The site on this IS110 family transposase from Methyloglobulus sp. posed a mixed chemical problem. Leucine, phenylalanine and proline side chains lay among lysines and arginines, so a binder had to cover nonpolar surface while leaving the neighboring charges either paired or in water.

Target sequence: MIMANKQLKNTIPEAKPTLFAGIDVDAEELILVIRKNGKPFDPQKFANTPADRARLARKLTKLPGIIVCLEATGVYHFDLALALHDAGVLLMVINPKASHNFAKVLMKNSKTDAVDADTLAEYAARMDFVAWTRPSDEKLALRSFA

Starting antibody Fv: VH: QVQLVQSGAEVKKPGASVKVSCKASGYIPKYFSYSWVRQAPGQGLEWMGVIYSDDSPNYAQKLQGRVTMTTDTSTSTAYMELRSLRSDDTAVYYCARFSEAYGAVWGQGTTVTVSS VL: DIQMTQSPSSLSASVGDRVTITCRASEDVEIFLSWYQQKPGKAPKLLIYAADNLQTGVPSRFSGSGSGTDFTLTISSLQPEDFATYYCQQDNKGPTFGQGTKLEIK

This is the structural model for those sequences.
């Protein structure tokens, strides 16, 4: 799916979104927090493995119109970003500075994986959607040789 | 609009197999799944399983070992095969897609009657 | 498997009545709860997804609420076309349906 000048129009639901998620990603673990109508739900843990990335992506496809936010964490987020995008999930990936500054605005006092995931979910809920740009399959093949 | 059109009614004897097809028409997204749900006469809905676009199925535990779900992407068709039929397999069999921007889409149903 | 129990199993009501149907899950299903309407000889029709989100084209008299294990479908002012059987379905861990609630005209 190619994101162009009109991609925001094609990827944002016509109705105002009510479902948002943040996923905190490290090398071994994914922590999901879903927000609905401004209320966070209990965090959920997944392994950062192909099977659990697929399972997480499938789960999120059951929530039409959900907007998901990840933080760019070097390489650890990348396989999940691919899985989510390729499943048709509306995805944004933000840099750590944006995530850190947003957490300061929310006055977060705790730095747990669940709090970090919820911060990303709130970012998705409050900030403009900017779709993550997926690399082409050709570019992915070149990366796998590195 | 996505539409799901199923194969016609079947009458089978106990011990036989049945294979129901479900052809999708209209726009088919790259990432899809097909669920199969059945309904015995006068009874509620029973989920049978799902087949995902990567050819991985997940079957209801009750039917494990008797059911096979597949897809043929070249024809946009999903298949559900139920083996070793019993009289209590008499039901209407539905294919459905429960996901995403198109909401839930159901086939028209396929009546399978198992009688001796 | 997660069992879904609906209450009541059947209900008689008049046009204009407010109708409430409940659904209880044997385990936490979060918000992965849908409501379906089915008329005789027809495939089920999705009304509500994610516990309380109204499907496109469904009248606003239908609403859903709840999370976790306890969920409610409400029809605020019953119409003649609303006489049908209603099912809840969870899809958190292997989809399962409630046994259905038959809504009849009084």
């Amino acid at each position: 799916m190619i994101m162009a000048n009109k991609q925001l129009k094609n990827t944002i639901p016509e109705a105002k979104p009510t479902l948002f998620a943040g996923i905190d990603v490290d090398a071994e673990e994914l922590i999901l927090v879903i927000r609905k109508n401004g209320k966070p739900f209990d965090p959920q843990k997944f392994a950062n493995t192909p099977a659990d990335r697929a399972r997480l992506a499938r789960k999120l496809t059951k929530l039409p119109g959900i907007i998901v936010c990840l933080e760019a964490t070097g390489v650890y987020h990348f396989d999940l970003a691919l899985a989510l995008h390729d499943a048709g999930v509306l995805l944004m990936v933000i840099n750590p500075k944006a995530s850190h500054n947003f957490a300061k605005v929310l006055m977060k006092n705790s730095k747990t994986d669940a709090v970090d995931a919820d911060t990303l979910a709130e970012y998705a809920a409050r900030m403009d959607f900017v779709a993550w740009t997926r690399p082409s399959d050709e570019k992915l093949a070149l990366r796998s040789f590195a | 609009q996505v539409q799901l059109v199923q194969s016609g009614a079947e009458v089978k004897k106990p011990g036989a197999s049945v294979k129901v097809s479900c052809k999708a028409s209209g726009y088919i997204p790259k990432y899809f799944s097909y669920s199969w749900v059945r309904q015995a006469p006068g009874q509620g809905l029973e989920w049978m399983g799902v087949i995902y676009s990567d050819d991985s199925p997940n079957y209801a535990q009750k039917l494990q070992g008797r059911v096979t779900m597949t897809t043929d992407t070249s024809t946009s068709t999903a298949y559900m095969e139920l083996r070793s039929l019993r009289s209590d397999d008499t039901a209407v069999y539905y294919c459905a897609r429960f996901s995403e921007a198109y909401g839930a889409v159901w086939g028209q149903g396929t009546t399978v009657t198992v009688s001796s | 498997d997660i069992q879904m129990t609906q209450s009541p199993s059947s209900l008689s009501a008049s046009v204009g009545d407010r109708v409430t149907i409940t659904c209880r899950a044997s385990e936490d299903v979060e918000i992965f709860l849908s409501w379906y309407q089915q008329k005789p000889g027809k495939a089920p029709k999705l009304l509500i997804y994610a516990a309380d989100n109204l499907q496109t084209g469904v009248p606003s008299r239908f609403s859903g609420s709840g999370s976790g294990t306890d969920f409610t479908l409400t029809i605020s002012s019953l119409q003649p076309e609303d006489f049908a059987t209603y099912y809840c379905q969870q899809d958190n861990k292997g989809p399962t349906f409630g046994q259905g609630t038959k809504l009849e005209i009084k």

Binder residues carry H: or L: for the heavy or light chain, each numbered sequentially, and target residues have no prefix. All structures and binding changes came from computational prediction, and none was measured.

Round 1 tried H:A101R/L:N53D. H:A101, in CDR-H3, had no lasting target contact, while L:N53, in CDR-L2, only grazed T18 and K36. There was reason to expect that the pair made binding much weaker, so the starting Fv remained the working design. The variant could not be placed reliably on the target, leaving no contacts to explain the loss.

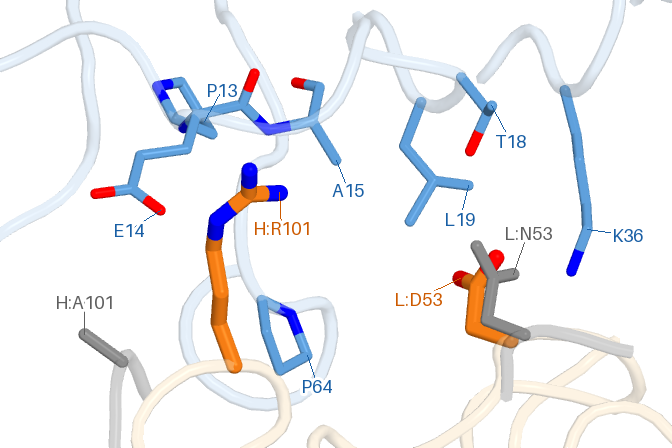
H:A101R/L:N53D overlaid on the earlier pose near T18, K36 and P64, with old side chains gray, new ones orange and target residues blue. Here and below, any dashes link polar atoms that lie close in one sampled model; some don't hold up in repeat predictions, and the text doesn't count them.

Round 2 tried H:D54N/L:E30Y. H:D54, in CDR-H2, formed a salt bridge with R58, and L:E30, in CDR-L1, formed one with K59 while hydrogen-bonding to Q44. According to the prediction, this variant bound better, and it became the working design. H:N54 had no stable contact, but L:Y30 lay against F41, D42 and Q44 and hydrogen-bonded to the D42 backbone. The pose shifted, bringing L:I31 onto L19 and L:F32 onto I34, although L:A50 lost its backbone hydrogen bond to K36 and L:D28 neared the like-charged D42. The broader packing plausibly outweighed the lost salt bridges, but neither replacement was tested alone.

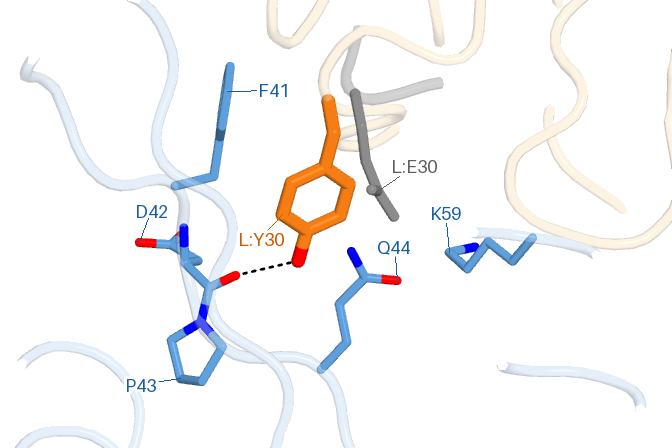
L:E30Y beside F41, D42, Q44 and K59.

Round 3 introduced H:Y52R/L:N53A. H:Y52, in CDR-H2, rested against R58, and L:N53 now lay on P64. Had these replacements gone ahead, the working design was expected to be by far the better binder, so they were dropped. No dependable pose emerged. An arginine facing R58 may have been repelled, though the trimmed side chain at P64 could also have mattered.

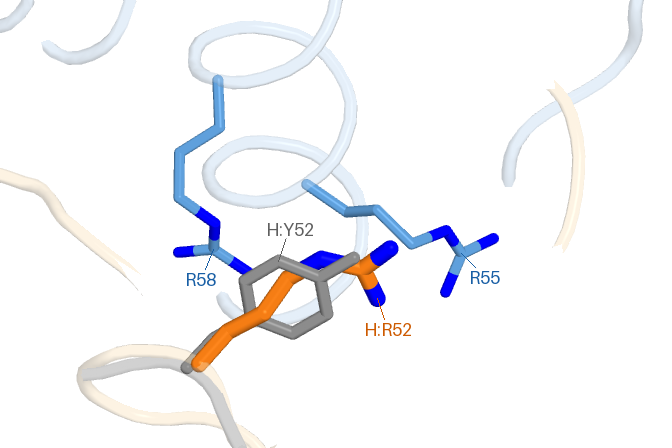
H:Y52R overlaid on the earlier pose near R55 and R58.

Round 4 tried H:Y52F/H:Y102S, changing the tyrosine on R58 and a CDR-H3 tyrosine that touched P64. The predicted effect on binding was strongly unfavorable, and neither was kept. H:F52 still met R58, while H:S102 made no persistent contact. The cost could have come from losing the hydroxyl of H:Y52, from how serine suited CDR-H3, or from both.

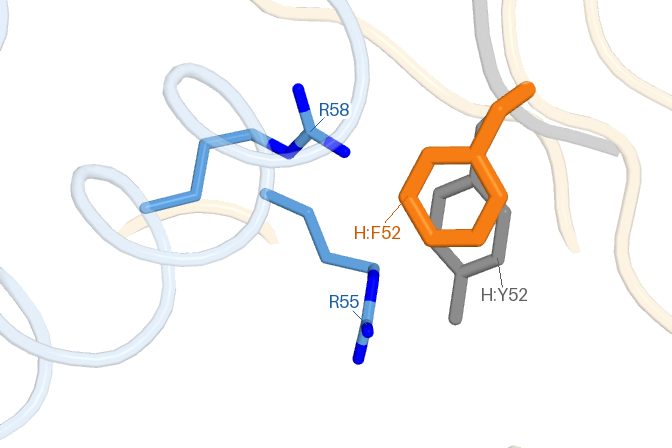
H:Y52F near R55 and R58, with the old binder overlaid on the new pose.

Round 5 evaluated H:E100A, at a CDR-H3 glutamate with no regular partner on the target. The result was a far looser predicted binder than the working design and was set aside. Its placement was uncertain, and no lost contact explained the drop. The glutamate may have supported the loop's shape or the charge balance near this basic site.

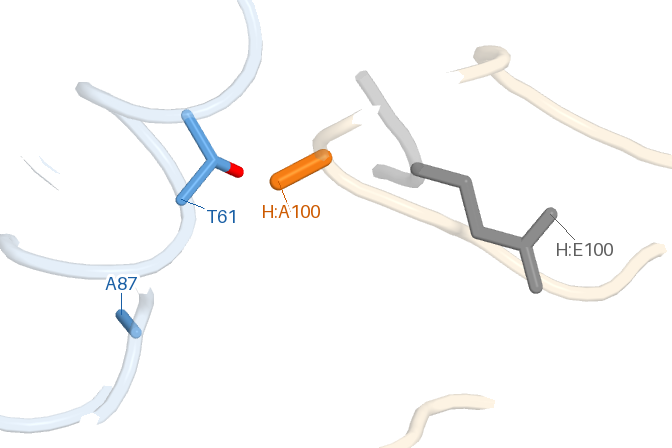
H:E100A overlaid on the earlier pose near T61 and A87.

Round 6 tried L:Y49F/L:D91N. The framework residue L:Y49 leaned on P64, while L:D91, in CDR-L3, held K62 through packing, a salt bridge and a backbone hydrogen bond. There was reason to expect much weaker binding, and the working design stood. The variant had no trustworthy pose. Neutralizing the partner of K62 was a likely cost, although the missing tyrosine hydroxyl could not be excluded.

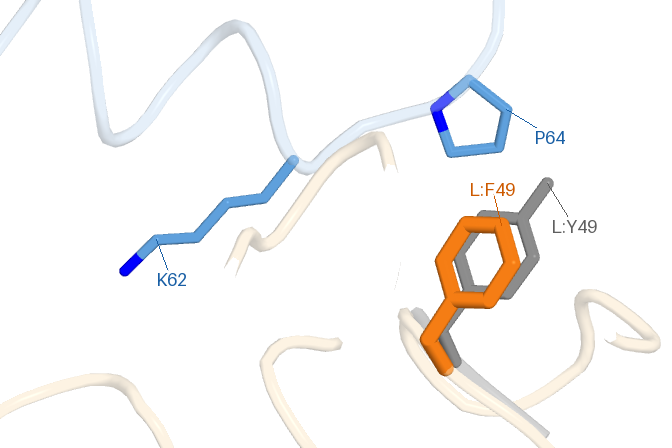
L:Y49F overlaid on the earlier pose near K62 and P64.

Round 7 made the replacement H:S56Y in CDR-H2, where the serine by then had no consistent contact. According to the prediction, the variant bound about as well as the working design, and it was not adopted. The new ring reached A51, but touching so small a side chain apparently added little.

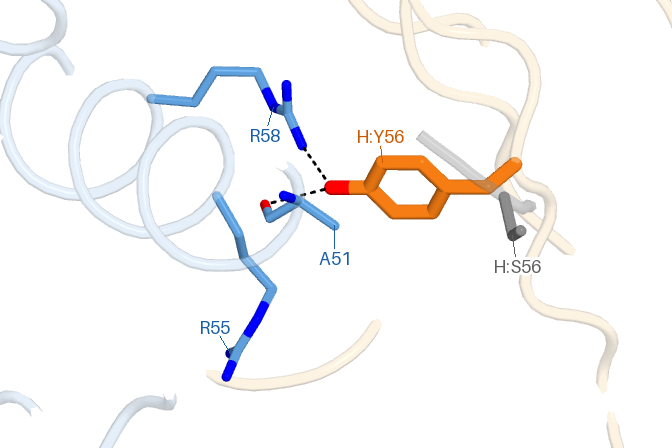
H:S56Y near A51, R55 and R58.

Round 8 tried L:D52E, lengthening the CDR-L2 aspartate that formed a salt bridge with K36. Set against this variant, the working design was predicted to be much the better binder and was retained. L:E52 kept the salt bridge and also packed against K36, so the contacts did not account for the loss. The extra methylene may have made the pairing geometrically less comfortable.

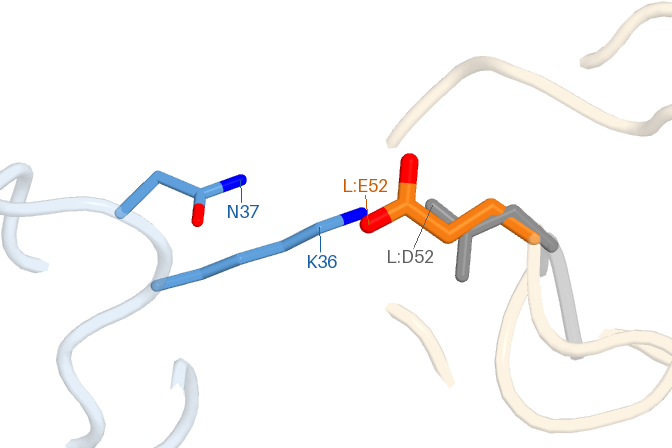
L:D52E beside K36 and N37.

Round 9 tried H:F32M in CDR-H1, where the phenylalanine only brushed R58. The computed effect on binding was unfavorable, and the phenylalanine stayed. The methionine found no steady partner and the pose moved, suggesting that the ring had helped to shape the loop.

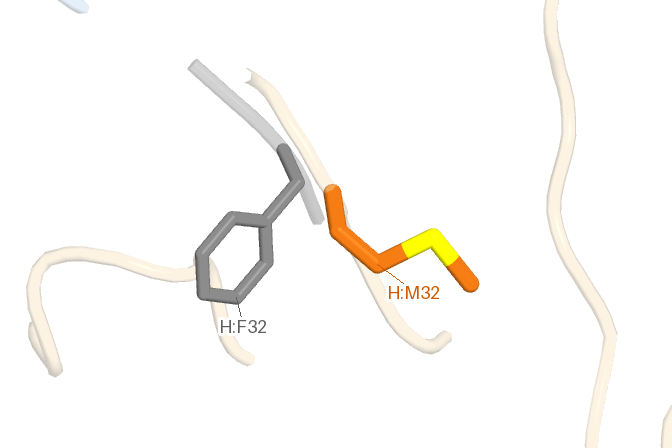
H:F32M, with no target residue close enough to be drawn.

Round 10 evaluated H:N54M/L:A50W. H:N54 had no settled contact, and L:A50, in CDR-L2, sat against P64. The resulting binder was modelled as far looser than the working design and was discarded. No reliable pose was found. Tryptophan may have been too large for the space alanine occupied, though the methionine's share was unknown.

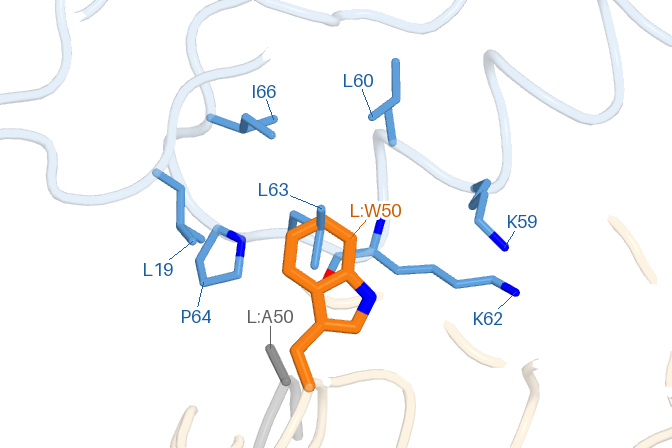
L:A50W overlaid on the earlier pose near L19, K62, L63 and P64.

Round 11 tried L:D52K/L:N53I, replacing the acid paired with K36 and the asparagine on P64. There was reason to expect that this weakened binding greatly, so it was not carried forward. The complex could not be modelled with confidence. A lysine facing K36 would probably turn attraction into repulsion, but its effect was not separated from that of the isoleucine.

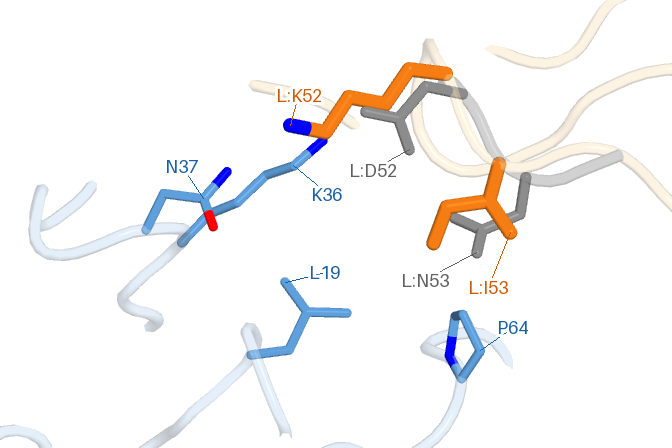
L:D52K/L:N53I overlaid on the earlier pose near L19, K36, N37 and P64.

Round 12 tried H:Y102D, at the CDR-H3 tyrosine lying on P64. According to the prediction, the variant bound better, and it became the working design. H:D102 made no lasting contact itself, but H:N54 gained a hydrogen bond to R58 and H:D55 a salt bridge with the target's R55. The added negative charge may have suited the basic surface and helped CDR-H2 settle. The ring was evidently dispensable, so its removal alone was unlikely to explain round 4.

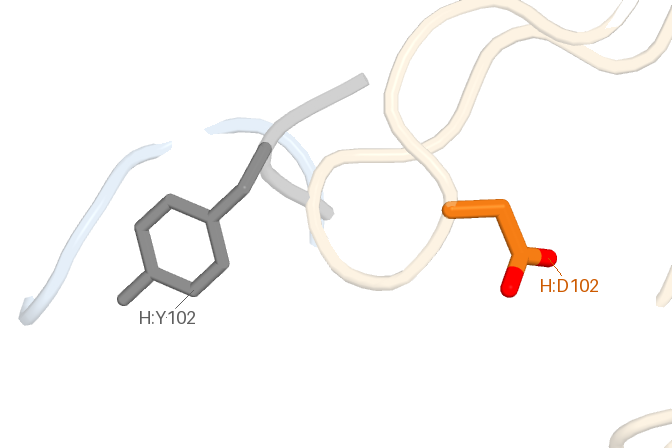
H:Y102D with the old binder overlaid on the new pose and no target residue close enough to be drawn.

Round 13 tried H:N54D/H:S99G. H:N54 was hydrogen-bonded to R58, and H:S99, in CDR-H3, had no stable contact. With these replacements made, the working design was predicted to be outperformed, and both were kept. The restored H:D54 only grazed A51, and H:G99 found no partner. H:Y31 gained packing against A57, while H:D55 lost its salt bridge with R55. These contacts did not clearly explain the gain, which might have reflected the extra negative charge or the backbone freedom of glycine.

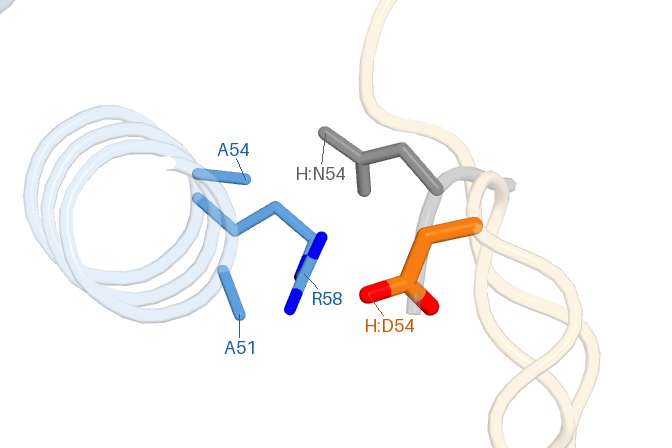
H:N54D near A51, A54 and R58.

Round 14 tried L:I31F/L:N92T. L:I31, in CDR-L1, nestled among L19, K36, F41 and L63, and L:N92, in CDR-L3, hydrogen-bonded to K59. The predicted effect on binding was strongly unfavorable, and the working design was unchanged. The variant had no convincing pose. A phenyl ring may have crowded the isoleucine's niche, or the shorter threonine may have failed to reach K59.

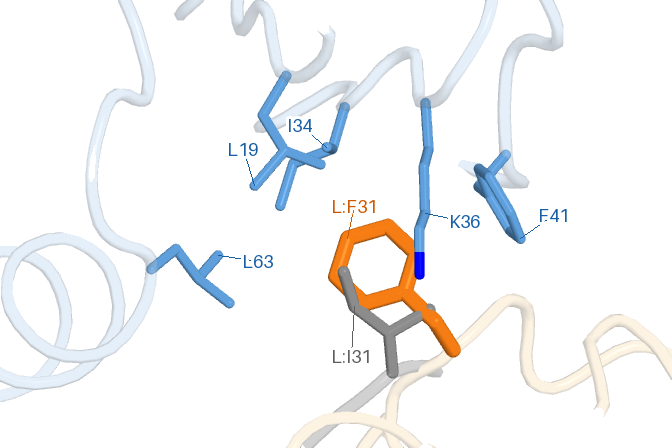
L:I31F among L19, I34, K36, F41 and L63.

The best design overall came from round 13. It differed from the start by H:S99G/H:Y102D/L:E30Y, since H:D54 had been replaced and then restored. Its interface was modelled with confidence, and it was predicted to bind far better than the starting Fv.

Final design: VH: QVQLVQSGAEVKKPGASVKVSCKASGYIPKYFSYSWVRQAPGQGLEWMGVIYSDDSPNYAQKLQGRVTMTTDTSTSTAYMELRSLRSDDTAVYYCARFGEADGAVWGQGTTVTVSS VL: DIQMTQSPSSLSASVGDRVTITCRASEDVYIFLSWYQQKPGKAPKLLIYAADNLQTGVPSRFSGSGSGTDFTLTISSLQPEDFATYYCQQDNKGPTFGQGTKLEIK

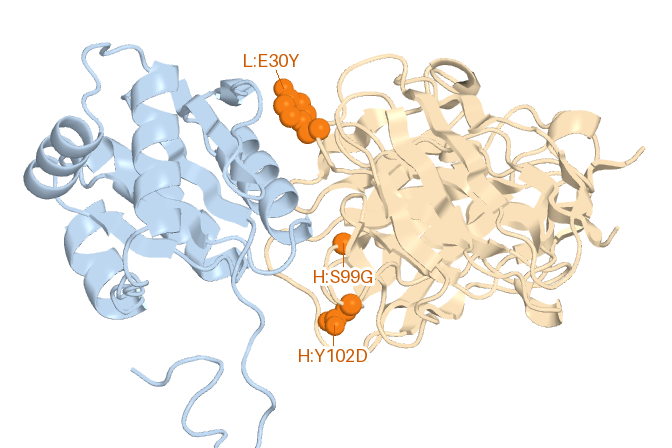
The whole final complex, with the target pale blue, the binder pale orange and side chains that differ from the start as orange spheres.

The predictions favored a light chain that covered the nonpolar patch with closely fitted side chains. That meant an aromatic L:Y30 on F41, a branched L:I31 against L19 and L63, an aromatic L:F32 along I34, K59, K62 and L63, and a small L:A50 joining L:Y49 and L:N53 around P64. The lysines were best served by short polar partners: acidic L:D52 for K36, acidic L:D91 for K62 and the amide of L:N92 for K59. On the heavy chain, the favored design laid H:Y31 across A54, A57, R58, A83 and A87, rested H:Y52 on R58 and paired H:K30 with D86. Acidic CDR-H3 residues, H:E100 and H:D102, were preferred even without direct contact.

The predictions argued against lengthening L:D52, removing the acid of H:E100 and exchanging the ring of H:F32 for methionine. Less certainly, because the replacements came in pairs, they also disfavored new positive charges near this basic site, neutralizing L:D91, and extra bulk at L:I31 or L:A50.